Scientist: The target is a bacterial MPN domain-containing protein: MQTLFNQITEVKLSYIPAKPDTKNRPTMTSSRQSFETLFNFWDMSQIAYRESFKVMLLNRANRVIGIMNVSEGGQAGTVADPKMILQSALLSHAASIILCHNHPSGNTRPSEADIKLTKKIKEGAGFLDINLLDHIILTPEGNYFSFADDGMI

The starting binder is a nanobody, numbered sequentially along its chain: AVQLQASGGGFVQPGGSLRLSCAASGFDIDFYLMGWFRQAPGKEREFVSAIQNGGDYTYYADSVKGRFTISRDNSKNTVYLQMNSLRAEDTATYYCARMAFGLGGKRFTTSNVEVWGQGTQVTVSS

Computed backbone of the complex, before any changes:
Amino acid sequence: MQTLFNQITEVKLSYIPAKPDTKNRPTMTSSRQSFETLFNFWDMSQIAYRESFKVMLLNRANRVIGIMNVSEGGQAGTVADPKMILQSALLSHAASIILCHNHPSGNTRPSEADIKLTKKIKEGAGFLDINLLDHIILTPEGNYFSFADDGMI
Amino acid sequence: AVQLQASGGGFVQPGGSLRLSCAASGFDIDFYLMGWFRQAPGKEREFVSAIQNGGDYTYYADSVKGRFTISRDNSKNTVYLQMNSLRAEDTATYYCARMAFGLGGKRFTTSNVEVWGQGTQVTVSS
């Protein structure tokens, strides 16, 4: 006989690192270093084919906690959900984040949608005491645009 | 301290094989472009191969493509170079490297190497 009292969901939050090792993680000190680190994690078989959106998660010492794949879209763009981005930051206990996506076309200029999304995430992160440090747009050729370098953050 | 320790060199006959290892300490190879360069006597150091974390994407100099295979084991913090079908012209000191991504087409040059390992000698002779 099934009881009705077991229908209430209990929700728990946890963070379990993929590997509990002690290796040194890099400290992000520039937009170029952020770009190079993020580019190292990009799937080169897809970078010229489709947009992907990632978030780099940083602790208070600006050391990388992790890099999370937020979404993968079509060839003309991808929709990155601000809710998923902020959930990734909260669940990882990040103090700061850096956004990144690729333009398969090789064009480094942010779109109006990129600018609006960045502003929205900055505002939402601010309510949670999370710093949006940069948004990097990268290309298959290894070029990049930094919102921070261009004064757009 | 950031260090790279290359090993596995030696003497081999033409057509033979060797596997080089590069153990890293002081940083996680997961976060960096890692590669191999080589220097024959009287020549400049030249690019051999590199491996990127995302998708385990690999790069090779034309002279070694199809004969050499770069790989890594993140749990051992180690990069490998499997060298098959070795030739006399492969005789060189091989250097492991932590590399930056260069802009403007100089990506796989010595100017983009951030950290050099100590070399290991590979000698191919009959």

Where is the site?

Colleague: It spans the target's helical residues from Arg32 to Phe41, plus nearby loop and strand residues. All structures and outcomes here come from comparing computed predictions, not from measurement.

Scientist: What is the verdict on p.Ala100Asn with p.Phe101Tyr, in CDR3?

Colleague: Unfavourable; predicted binding drops sharply. Binder Ala100 grazed target Glu36, while Phe101 lay against target Glu36, Phe39 and Asn40. The variant has no reliable pose, and neither substitution can be blamed alone.

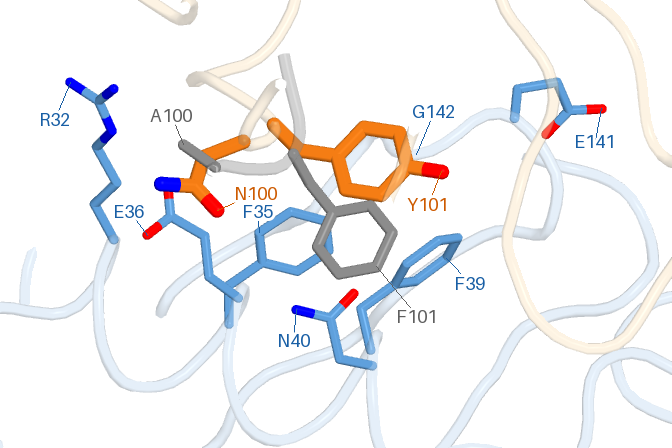
Substitutions p.Ala100Asn and p.Phe101Tyr, with old side chains gray, new ones orange, and target residues including Glu36, Phe39 and Asn40 blue. Dashes in these pictures mark polar contacts in a single prediction; the description keeps to bonds found in a majority of the models.

Scientist: True or false: p.Gly54Ser in CDR2 with p.Leu103Arg in CDR3 weakens predicted binding.

Colleague: True, greatly, and the pose becomes uncertain. Binder Gly54 shared a backbone hydrogen bond with target Asn40, and Leu103 brushed target Arg32. Serine might distort that backbone, or arginine repel Arg32.

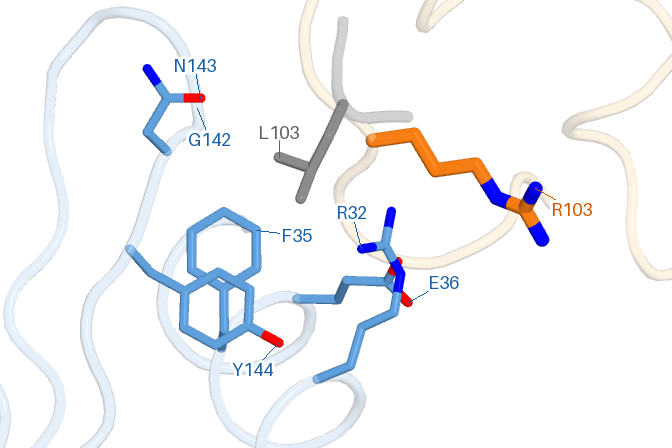
Substitution p.Leu103Arg, overlaid on the earlier pose, near target Arg32 and Phe35.

Scientist: Claim: p.Gly102Pro in CDR3 leaves predicted binding about equal.

Colleague: False; it is predicted to bind better and becomes the incumbent, our running best. Glycine skimmed target Arg32, and proline makes no lasting contact. However, binder Leu103 gains packing against target Phe35, while the Gly104 and Gly105 backbones gain hydrogen bonds to target Asn143 and Glu141. Proline probably stiffens the loop in a useful shape.

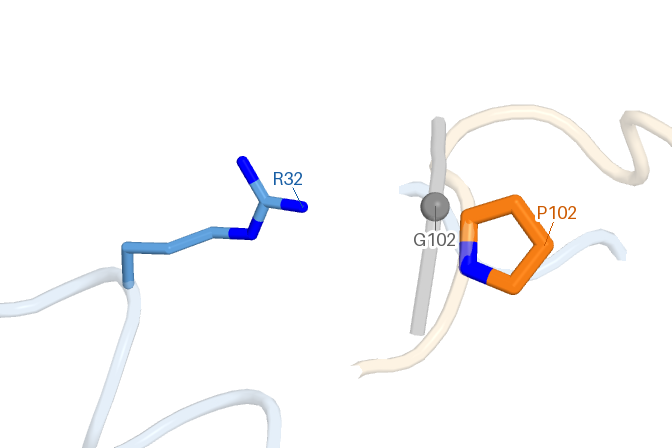
Substitution p.Gly102Pro near target Arg32.

Scientist: After p.Asp28Trp in CDR1 and p.Leu103Tyr, is the binder expected to attach better?

Colleague: No, far less well, with no dependable pose. Binder Asp28 formed a salt bridge with target Lys19, and Leu103 nestled against target Arg32, Phe35 and Tyr144. Lost charge or added bulk could be responsible.

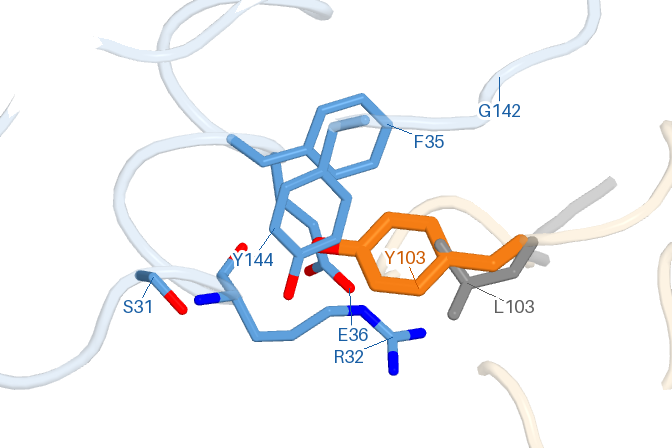
Substitution p.Leu103Tyr, overlaid on the earlier pose, near target Arg32, Phe35 and Tyr144.

Scientist: Keep or toss p.Phe31Gln in CDR1 with p.Gly104Asn?

Colleague: Toss; predicted binding worsens greatly, and placement is uncertain. Binder Phe31 rested against target Arg25, Pro26, Phe41 and Val64, a largely nonpolar patch that glutamine probably suits poorly. Replacing Gly104 might also disturb its bond to target Asn143.

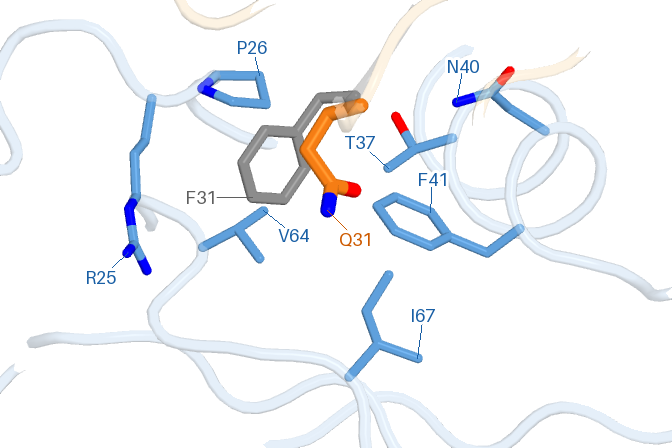
Substitution p.Phe31Gln, overlaid on the earlier pose, near target Pro26, Phe41 and Val64.

Scientist: Your verdict on p.Gln52Leu in CDR2?

Colleague: Unfavourable; computed binding falls steeply, leaving no trustworthy pose. Binder Gln52 hydrogen-bonded to the target backbone at Phe39, Asn40 and Trp42. Leucine is similar in size but lacks the amide for those bonds, which likely explains the loss.

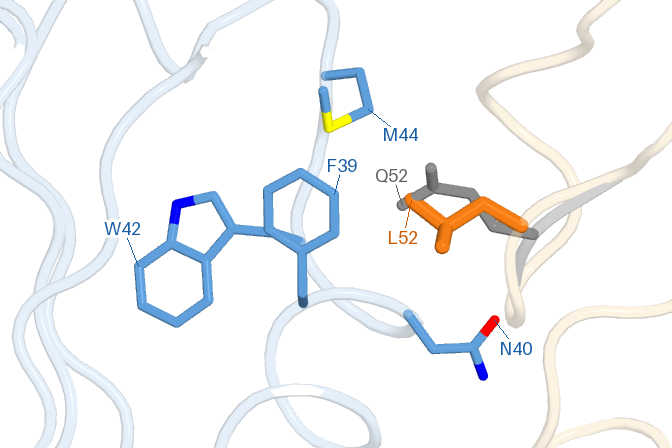
Substitution p.Gln52Leu, overlaid on the earlier pose, near target Phe39, Asn40 and Trp42.

Scientist: True or false: p.Tyr57Leu in CDR2 with p.Gly104His is predicted to bind less tightly than the incumbent.

Colleague: True, much less. Leucine retains tyrosine's contact with target Met44 and adds Asp43, while binder position 104 switches its backbone bond from target Asn143 to Glu141. Despite some gains elsewhere, binder Asp30 and Gln52 lose bonds to target Asn40 and Phe39, and Phe31 leaves target Phe41. Those losses may outweigh the gains.

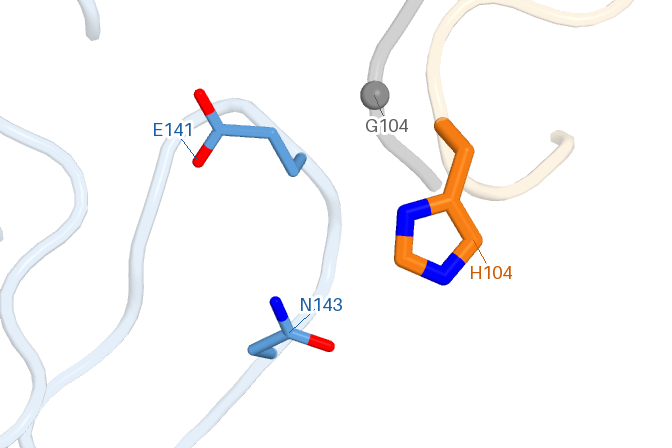
Substitution p.Gly104His near target Glu141 and Asn143, with the old binder overlaid on the new pose.

Scientist: Claim: p.Asp30Glu in CDR1 with p.Ala100Thr roughly matches the incumbent in predicted binding.

Colleague: False; modelled binding improves, and both carry forward. Binder Thr100 packs against target Glu36, which alanine only grazed, and Glu30 keeps the backbone bond to target Asn40. Among other shifts, binder Glu114 no longer sits close to that negative Glu36. Better packing and less repulsion may help, though neither substitution is isolated.

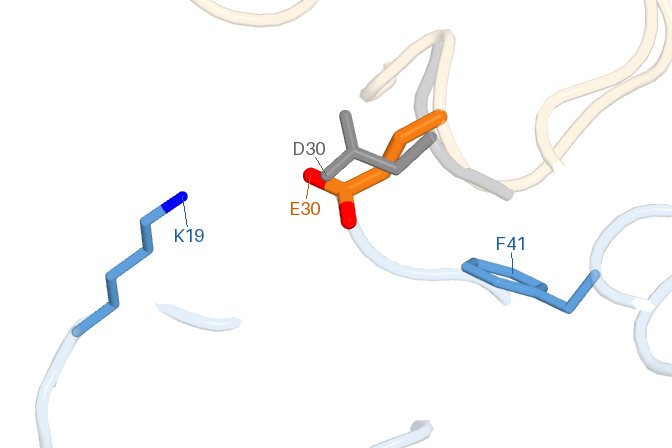
Substitution p.Asp30Glu near target Lys19 and Phe41.

Scientist: Does p.Gly26Asn in CDR1 improve predicted attachment?

Colleague: No, it is about as before, so the incumbent stays. Either residue only brushes target Asn24, suggesting a peripheral position.

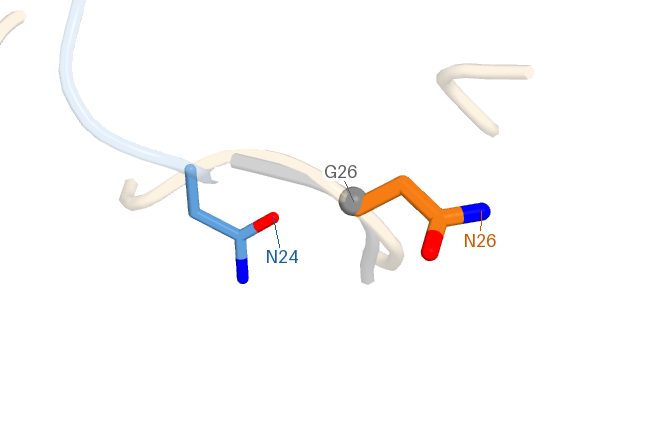
Substitution p.Gly26Asn near target Asn24.

Scientist: Keep or toss p.Phe101Tyr alone?

Colleague: Toss; predicted binding is far worse. Binder Phe101 packed along the helix, its backbone bonding to target Arg32 and Glu36. With tyrosine the pose shifts, this position has no stable contact, and binder Asn53 loses contacts with target Asn40 and Phe41. The extra hydroxyl apparently cannot be accommodated.

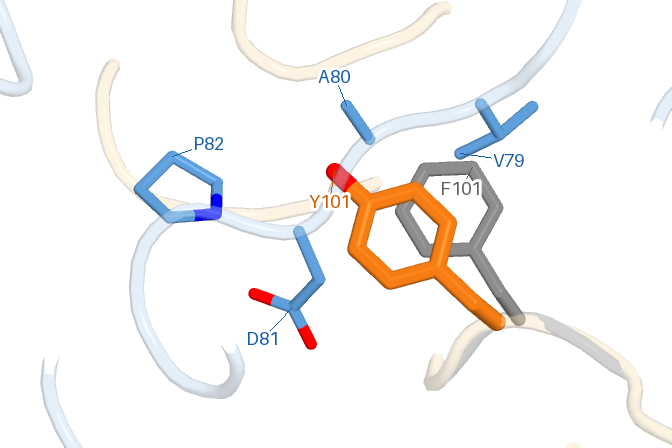
Substitution p.Phe101Tyr near target Val79 to Pro82, with the old binder overlaid on the new pose.

Scientist: What verdict does p.Leu33Tyr in CDR1 get?

Colleague: Unfavourable; modelled binding drops heavily. Leucine hardly reached target Asn40, whereas tyrosine presses on Phe39 and Asn40. But binder Phe101 loses both backbone bonds, and Asp28 loses one to target Asn24. The larger ring may displace its neighbours.

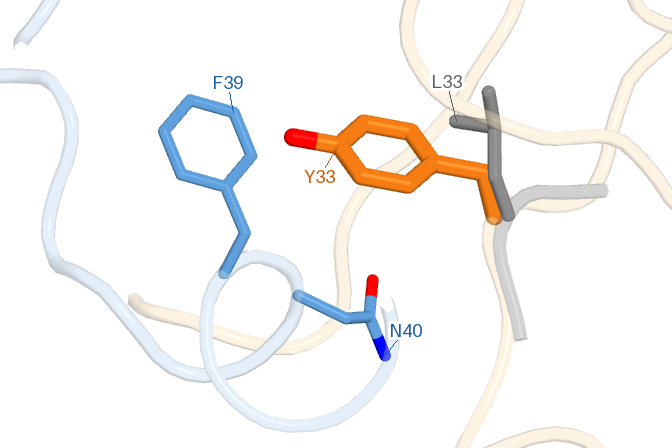
Substitution p.Leu33Tyr near target Phe39 and Asn40.

Scientist: True or false: p.Gly26Thr with p.Leu103Glu loosens predicted binding.

Colleague: False; it is roughly equal, and the incumbent stands. Binder position 26 still skims target Asn24. Glutamate gives up leucine's packing on target Arg32, Phe35 and Tyr144, and binder Gly104 loses a bond to target Glu141. The contacts don't explain why this costs so little.

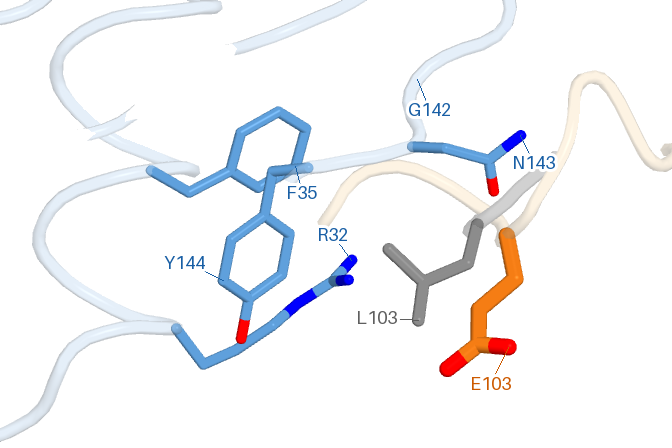
Substitution p.Leu103Glu near target Arg32, Phe35 and Tyr144.

Scientist: Claim: p.Phe31Ala, with p.Tyr59Ile in CDR2, leaves predicted binding about level.

Colleague: False; it is computed to bind far worse, without a credible pose. Binder Tyr59 scarcely met target Met44, so stripping the Phe31 ring from its nonpolar patch is the likelier cause, though unproven.

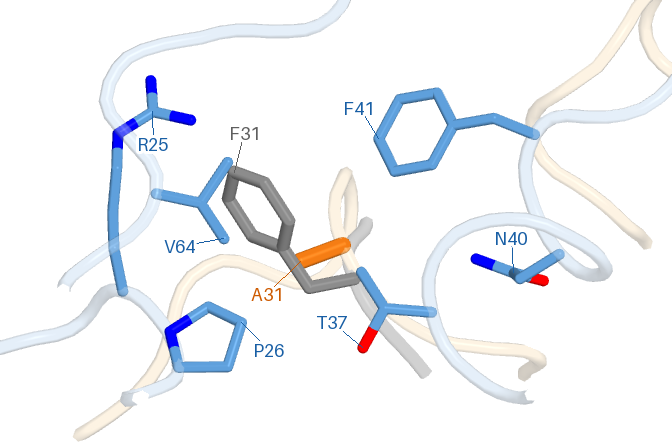
Substitution p.Phe31Ala near target Pro26, Phe41 and Val64.

Scientist: Is the binder expected to attach better after p.Glu30Val?

Colleague: No, about as before, so Glu30 stays. Valine adds contact with target Phe41 and preserves the bond to Asn40. That bond uses the binder's backbone, which may explain the tolerance.

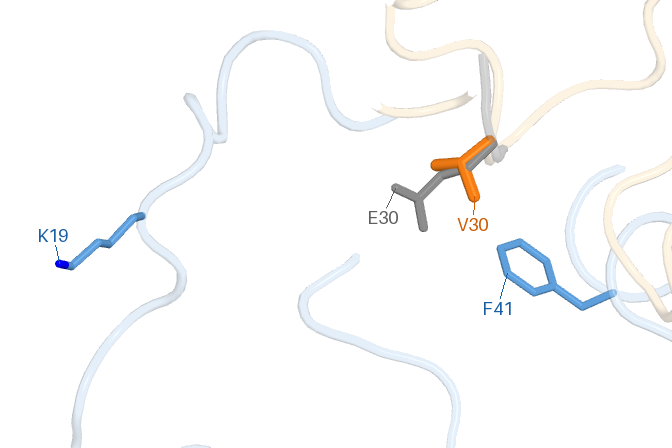
Substitution p.Glu30Val near target Lys19 and Phe41.

Scientist: Keep or toss p.Thr58Ala in CDR2 with p.Gly104His?

Colleague: Keep both; predicted binding improves. Binder His104 retains glycine's backbone bonds to target Glu141 and Asn143, adding packing and another hydrogen bond to Asn143. Binder position 58 has no persistent contact either way, so histidine plausibly contributes, though it isn't isolated. Its earlier poor showing may reflect p.Tyr57Leu or the different background.

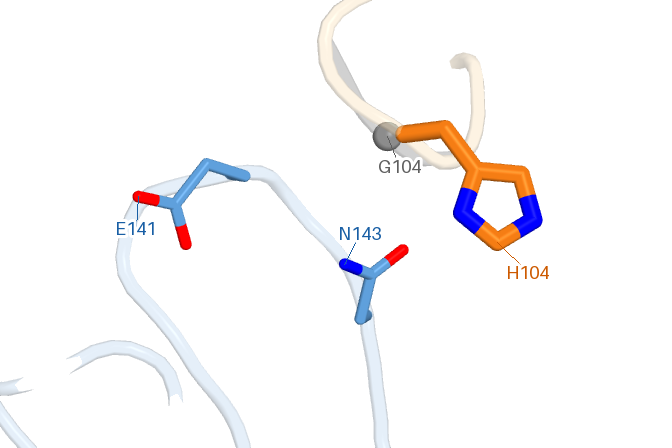
Substitution p.Gly104His near target Glu141 and Asn143.

Scientist: Your verdict on p.Gly26Val with p.Leu33Tyr?

Colleague: Unfavourable; predicted binding falls sharply. Valine, like glycine, grazes target Asn24. Tyrosine leans on target Asn40, while binder Phe31 loses its bond there. Binder Phe101 gains target Gly142 but loses its Arg32 bond and Glu36 packing, again suggesting crowding.

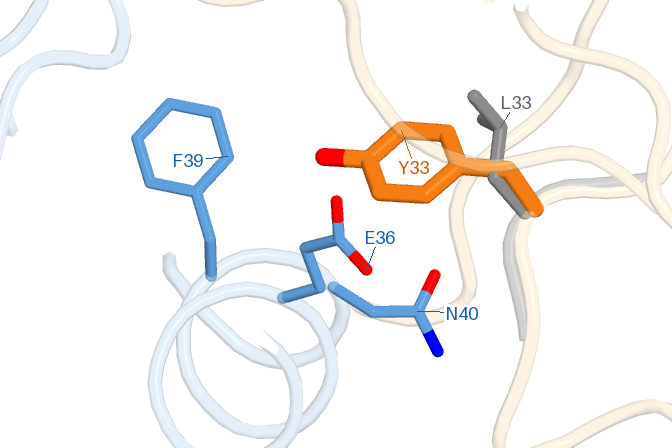
Substitution p.Leu33Tyr near target Glu36, Phe39 and Asn40.

Scientist: Which design is best overall?

Colleague: The one carrying p.Asp30Glu, p.Thr58Ala, p.Ala100Thr, p.Gly102Pro and p.Gly104His, with a confidently modelled interface and far better predicted binding than the start: AVQLQASGGGFVQPGGSLRLSCAASGFDIEFYLMGWFRQAPGKEREFVSAIQNGGDYAYYADSVKGRFTISRDNSKNTVYLQMNSLRAEDTATYYCARMTFPLHGKRFTTSNVEVWGQGTQVTVSS

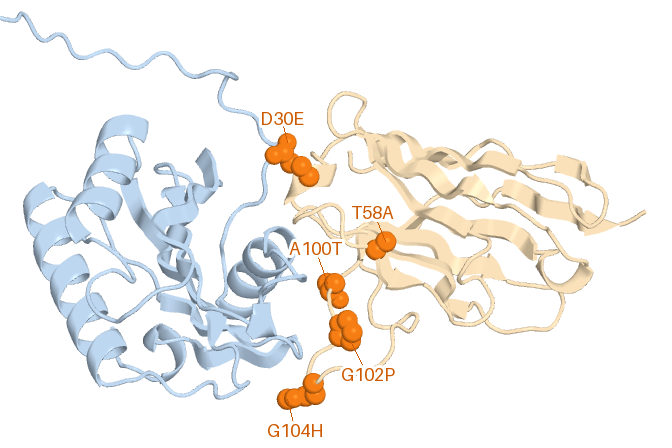
The final complex, with target pale blue, binder pale orange and substituted side chains as orange spheres.

Scientist: What does this target want from a binder?

Colleague: The predictions favour surrounding target Asn40 with backbone hydrogen bonds from binder positions 30, 31, 53 and 54, while the Gln52 amide bonds to the target's backbone. They favour phenylalanine at binder position 31 for the nonpolar patch and at 101 for the helix, with Tyr57 against target Met44. In CDR3 they favour proline at 102 and, less certainly, threonine at 100 and histidine at 104.

Binder positions 26 and 30 tolerate variety. Position 103 accepts leucine or glutamate, whereas paired variants with arginine or tyrosine there fare badly. The predictions argue against tyrosine at 33 or 101, leucine at 52 and, probably, losing the ring at 31.